The target was a bacterial peptidyl-prolyl cis-trans isomerase.

Target sequence: MSRQKLPSGLKIKDTQVGTGAVAERGKLVTIHYRCWQNKGESCGNSHETGQPYSFILGRRQAIAGLEYGVEGMKIGGIRQIVVSPHLAYGKNKVAGLPANAALRFEIELLNIQSPDPHQIPTTK

Starting nanobody, numbered sequentially: QVQLQESGGGLVQAGGSLRLSCTASGRTLKNNNMGWFRQAPGKEREFVATVFWNGIDTDYADSVKGRFTISRDNAKNTVYLQMNSLKPEDTAVYYCAAEKYETRPPVILEYYWGQGTQVTVSS

Backbone model:
Amino acid sequence: MSRQKLPSGLKIKDTQVGTGAVAERGKLVTIHYRCWQNKGESCGNSHETGQPYSFILGRRQAIAGLEYGVEGMKIGGIRQIVVSPHLAYGKNKVAGLPANAALRFEIELLNIQSPDPHQIPTTK
Amino acid sequence: QVQLQESGGGLVQAGGSLRLSCTASGRTLKNNNMGWFRQAPGKEREFVATVFWNGIDTDYADSVKGRFTISRDNAKNTVYLQMNSLKPEDTAVYYCAAEKYETRPPVILEYYWGQGTQVTVSS
Repeated sequence: MSRQKLPSGLKIKDTQVGTGAVAERGKLVTIHYRCWQNKGESCGNSHETGQPYSFILGRRQAIAGLEYGVEGMKIGGIRQIVVSPHLAYGKNKVAGLPANAALRFEIELLNIQSPDPHQIPTTK
Repeated sequence: QVQLQESGGGLVQAGGSLRLSCTASGRTLKNNNMGWFRQAPGKEREFVATVFWNGIDTDYADSVKGRFTISRDNAKNTVYLQMNSLKPEDTAVYYCAAEKYETRPPVILEYYWGQGTQVTVSS
């Protein structure tokens, strides 16, 4: 299935194109990320905690904008995205984010694995 | 508090159709993305479909694309799943889900869950 058409509300800029395998739906991806709002306020930074984030693309384990933003990246790539509210939290106020917050991410794709069917992370 | 109630499940022959409904109560979810998941015996719960709060954008698991259509009616606080061309492998308990927004880091997504409705597709 082709995923070349960007969804409405997502802007993508690759600052480094990776050379490895491509992130596609059904794969377990591992990323580092930074998240911030237009005024520079942080909404998370996995580099500071030292804990990369792993999730299965296409399983709705992460917000839509982040899933769509990682899809198509190659291992070793660094991508900046701007996520409109409808691909994030919409009109909801979440974790000190205002209603209708646009979110910015910088994503580094660290690894791609086929998930083990007996050890697939569960959706909470 | 949010409560989700599914309806419309049942027994159907392969090739048949069913329409599932999910009505939310306790508060309006018109600003929340909503969807359907399913769980077959002995398997993990898997994503089926989502409809975004704008009512226009949707996404589907590859296994159901072209056969299932999700929609929502915010005036009725209801989400629908039209399931066509059903196959025995679609047999599962189908769960309505609403995205639950937490104070934790914004990348992790949790859900309010319905109780589920059984769909059985016989060959």

All structures and binding effects described here were computed, not measured.

## Round 1

Asparagine in place of Arg104, leucine in place of Ile108 and glutamine in place of Tyr111 reduced predicted binding. No reliable pose emerged. Tyr111 had hydrogen-bonded to the target's Arg60 backbone and lain against Arg60 and Thr123, making its ring a plausible loss. The starting design remained the parent.

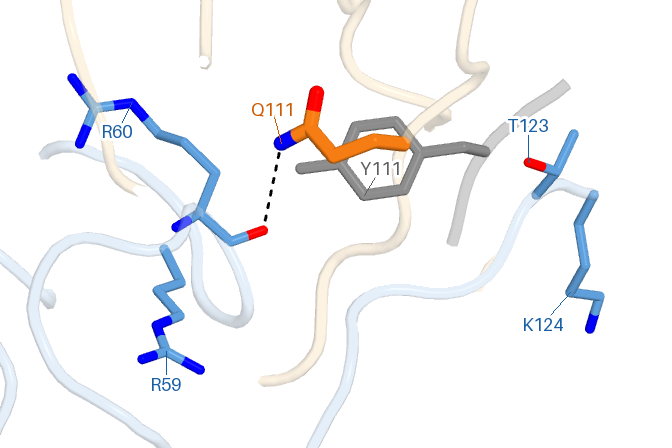
Glutamine in place of Tyr111 near target Arg60 and Thr123, with the old side chain gray, the new orange and the target blue. In every panel, a dashed line is a polar contact in that particular model; the text follows the consensus of the predictions, so the two can differ.

## Round 2

Tryptophan in place of Asp59 and histidine in place of Ile108 gave a poorer predicted binder. Its placement was uncertain, but tryptophan could not have kept Asp59's salt bridges to target Arg25 and Arg60.

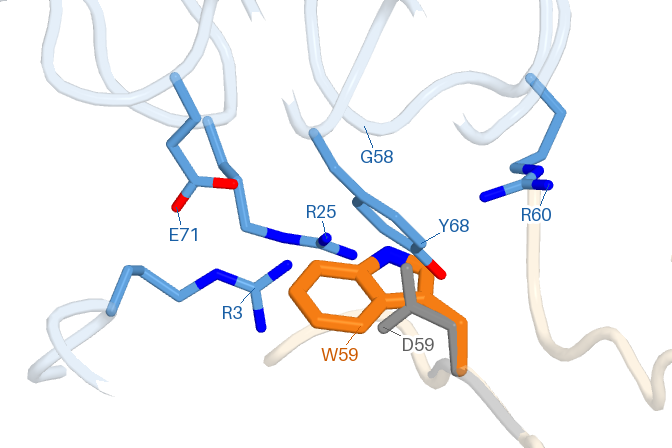
Tryptophan in place of Asp59, overlaid on the parent's pose near target Arg25 and Arg60.

## Round 3

With phenylalanine in place of both Tyr101 and Ile108, serine in place of Glu102 and alanine in place of Leu109, predicted binding was reduced. The complex could not be modelled confidently. Leu109 had rested on target Ala62 and Ile63, which alanine may have been too short to reach.

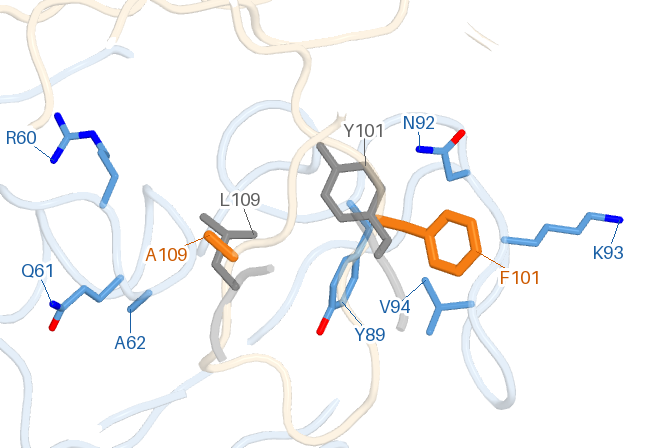
Phenylalanine in place of Tyr101 and alanine in place of Leu109, near target Tyr89 and Ala62.

## Round 4

Isoleucine in place of Asp59 and arginine in place of Tyr101 reduced predicted binding. The pose was again unreliable. The swaps removed the acid between the target's arginines and a ring lying against target Tyr89, Asn92 and Val94; either could have mattered.

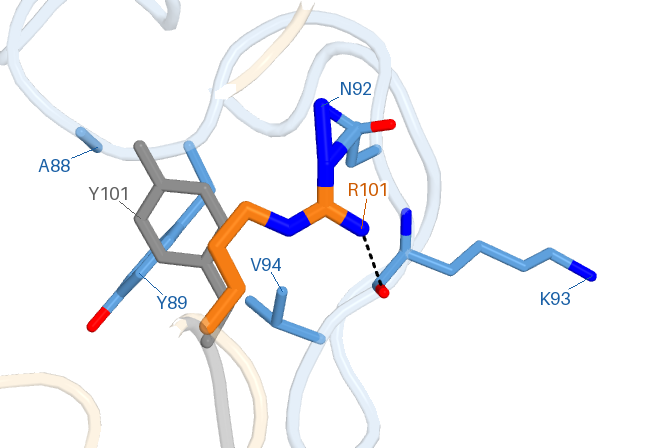
Arginine in place of Tyr101, near target Tyr89, Asn92 and Val94.

## Round 5

Valine in place of Pro106 and tyrosine in place of Glu110 improved predicted binding. Both CDR3 residues kept their main partners: Val106 retained the backbone hydrogen bond to target Tyr89, though not the contact with Cys43, and Tyr110 lay against target Lys124. The binder's Phe37 and Ile108 newly reached target Arg60 and Lys124, respectively, suggesting a snugger fit. This became the parent.

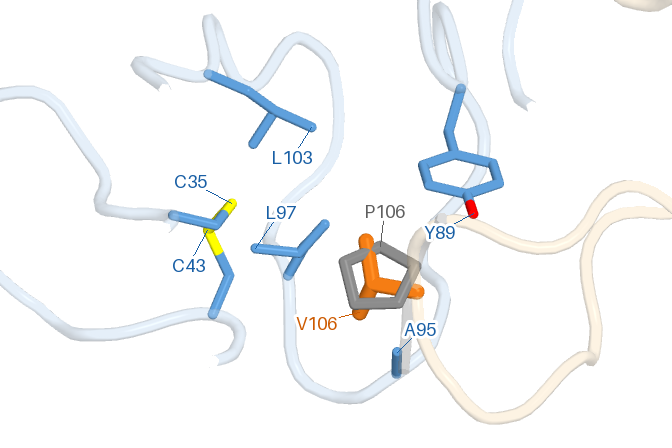
Valine in place of Pro106, near target Cys43, Tyr89 and Leu97.

## Round 6

Glycine in place of Phe52, leucine in place of Glu99 and phenylalanine in place of Tyr111 made a far poorer predicted binder. It found no dependable pose. Glycine removed a CDR2 ring that had touched target Ala64, Tyr68, His86 and Leu87, while Phe111 lacked the hydroxyl for bonding to the target's Arg60 backbone.

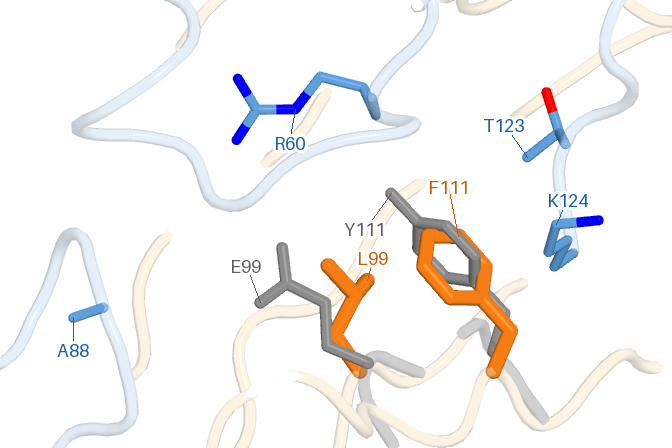
Phenylalanine in place of Tyr111 and leucine in place of Glu99, overlaid on the parent's pose near target Arg60 and Ala88.

## Round 7

Tryptophan in place of both Thr103 and Leu109 greatly reduced predicted binding. The model could not settle the complex. Thr103 had only grazed target Ala95, but Leu109 had paired backbones with target Gln61, an arrangement a bulky indole might have disrupted.

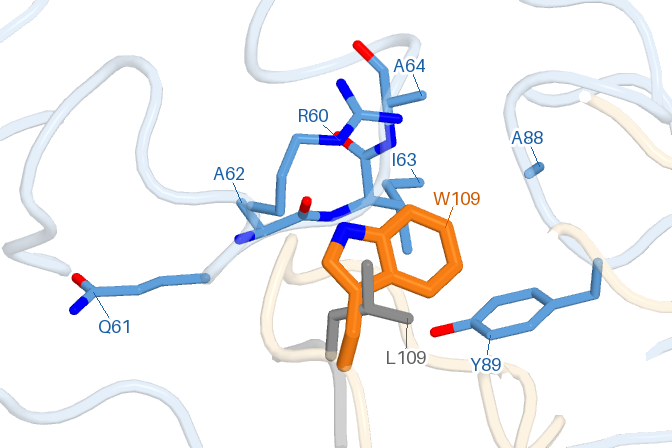
Tryptophan in place of Leu109, overlaid on the parent's pose near target Gln61, Ala62 and Ile63.

## Round 8

Methionine in place of Thr58 and glutamine in place of Ile108 produced a better predicted binder. Position 58 made no lasting target contact before or after. Isoleucine had simply leaned on target Tyr53 and Lys124; glutamine kept the Lys124 contact and hydrogen-bonded to Tyr53 and the Gln61 backbone. Its amide probably suited these polar partners, although binder Phe37 lost touch with target Arg60. Both swaps were carried forward.

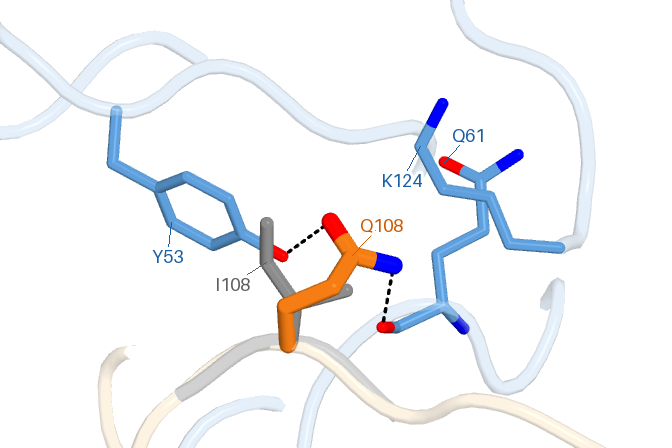
Glutamine in place of Ile108, near target Tyr53, Gln61 and Lys124.

## Round 9

With arginine in place of Ile56 and proline in place of Val106, predicted binding was reduced. Position 56 stayed off the target. Proline preserved the backbone bond to target Tyr89 but lost valine's packing against Tyr89 and Leu97, and binder Tyr101 left target Val94. Those losses may have outweighed a new bond from binder Asn33 to the target's His86 backbone.

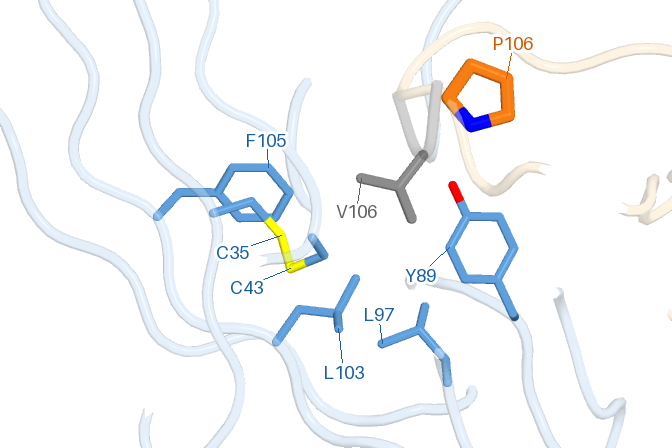
Proline in place of Val106, near target Tyr89 and Leu97.

## Round 10

Aspartate in place of Asn31 and tyrosine in place of Asp57 sharply reduced predicted binding. No trustworthy pose was obtained. Asn31 had contacted target Lys91 and Asn92, and Asp57 had hydrogen-bonded to target His86, where tyrosine may have been too large.

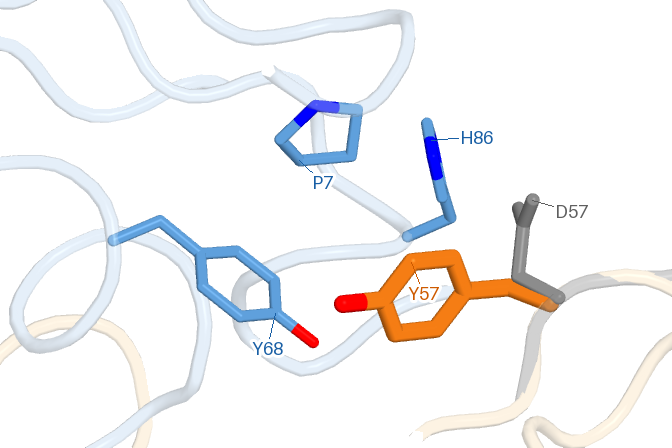
Tyrosine in place of Asp57, overlaid on the parent's pose near target Pro7, Tyr68 and His86.

## Round 11

Glutamate in place of Asp59, leucine in place of Tyr101 and arginine in place of Glu102 yielded a much poorer predicted binder. Its orientation was unresolved. Asp59 had engaged target Arg25, Arg60 and Tyr68, so length might matter there alongside charge, but losing the Tyr101 ring could equally explain the result.

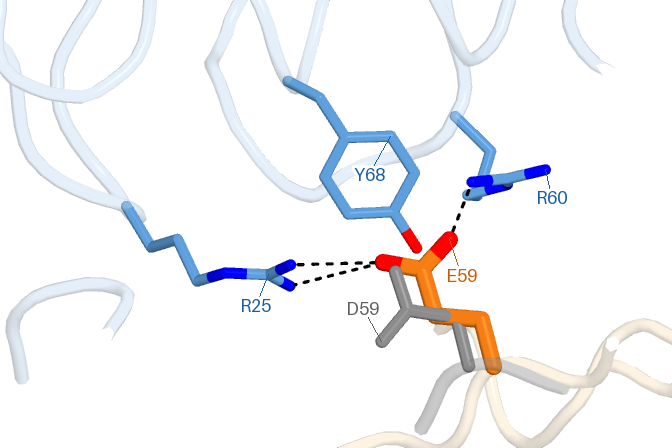
Glutamate in place of Asp59, near target Arg25, Arg60 and Tyr68.

## Round 12

Phenylalanine in place of Pro105 and leucine in place of Val107 greatly reduced predicted binding. The pose was uncertain. Pro105 had been peripheral, whereas Val107 had nestled among target Tyr33, Tyr53, Leu66 and Phe105 while pairing backbones with Ile63. That pocket may have had no room for leucine.

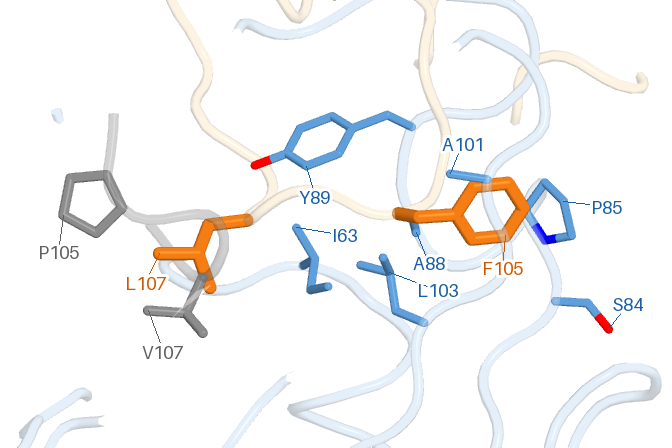
Leucine in place of Val107 and phenylalanine in place of Pro105, overlaid on the parent's pose near target Ile63 and Tyr89.

## Round 13

Alanine in place of Phe52, methionine in place of Thr103 and leucine in place of Val107 gave a far poorer predicted binder. It too lacked a convincing pose. Shrinking Phe52 and enlarging Val107 each echoed an earlier setback, though neither was tested alone.

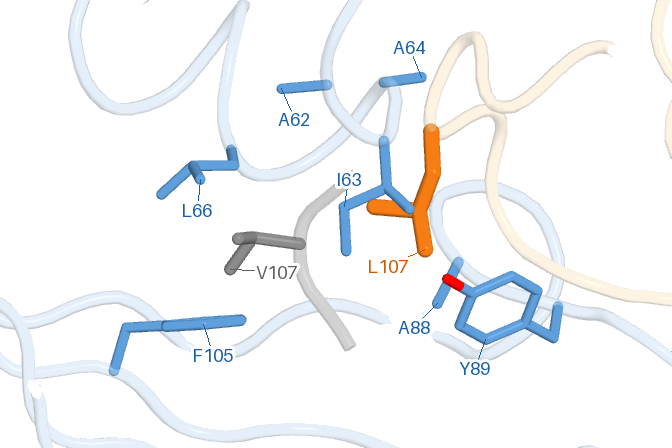
Leucine in place of Val107, overlaid on the parent's pose near target Ile63, Leu66 and Phe105.

## Round 14

Serine in place of Trp53, lysine in place of Ile56, isoleucine in place of Arg104 and proline in place of Val106 improved predicted binding. Trp53 had covered target His86, Gly90 and Lys91; serine only brushed His86, which binder Asn33 and Asn54 now engaged. Lys56 stayed clear of the target, and Ile104 grazed its Ala95. Proline lost the same packing as in round 9, so the gain presumably arose elsewhere, though the contacts did not settle where. All four swaps entered the parent.

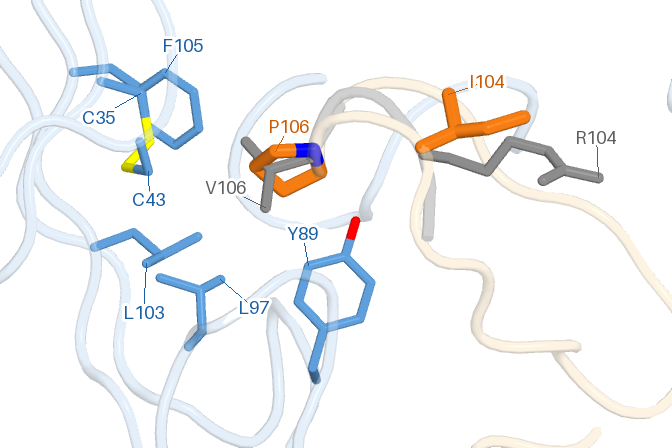
Proline in place of Val106 and isoleucine in place of Arg104, with target Tyr89 and Leu97.

## Round 15

Predicted binding was improved with aspartate in place of Asn31, glutamate in place of Thr103 and alanine in place of Pro105. Asp31 traded a backbone bond to target Asn92 for a salt bridge with Lys91, which pointed to Tyr57 as the likelier problem in round 10. Glu103 reached further than threonine, touching target Val94 and hydrogen-bonding to the Ala95 backbone. Ala105 made no steady contact, while binder Asp57 gained target Pro7 and Ser8. The swaps were kept, with their separate contributions unknown.

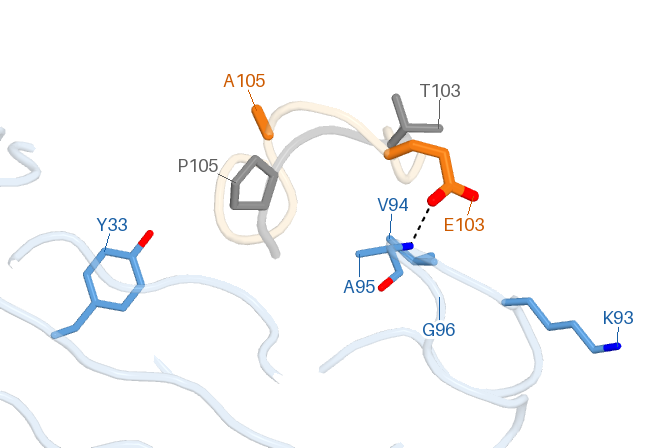
Glutamate in place of Thr103 and alanine in place of Pro105, near target Tyr33, Val94 and Ala95.

## The final design

Round 15 gave the best design, a far better predicted binder than the start, with a confidently modelled interface: QVQLQESGGGLVQAGGSLRLSCTASGRTLKDNNMGWFRQAPGKEREFVATVFSNGKDMDYADSVKGRFTISRDNAKNTVYLQMNSLKPEDTAVYYCAAEKYEEIAPVQLYYYWGQGTQVTVSS

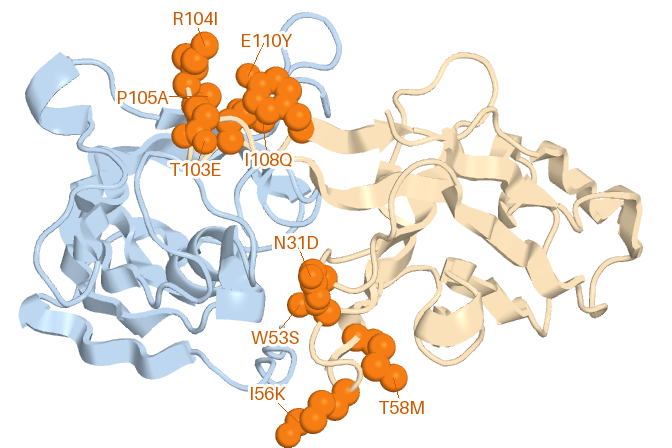
The final complex, with the target pale blue, the binder pale orange and side chains differing from the start as orange spheres.

The predictions favored a CDR3 that paired backbones with target Gln61 and Ile63, with compact Val107 in the largely aromatic pocket, hydrogen-bonding Gln108 beside it and medium-sized Leu109. Aromatic residues at binder positions 52, 101 and 111 supplied broad packing. Acids suited the target's basic residues: Asp59 for Arg25 and Arg60, and Asp31 for Lys91. Binder Asp57 and Glu103 added hydrogen bonds, and position 106 accepted proline or valine.

The predictions disfavored shrinking Phe52, enlarging Val107, resizing Leu109, or replacing Asp57, Asp59, Tyr101 or Tyr111. Since every round combined swaps, these cautions remained inferences.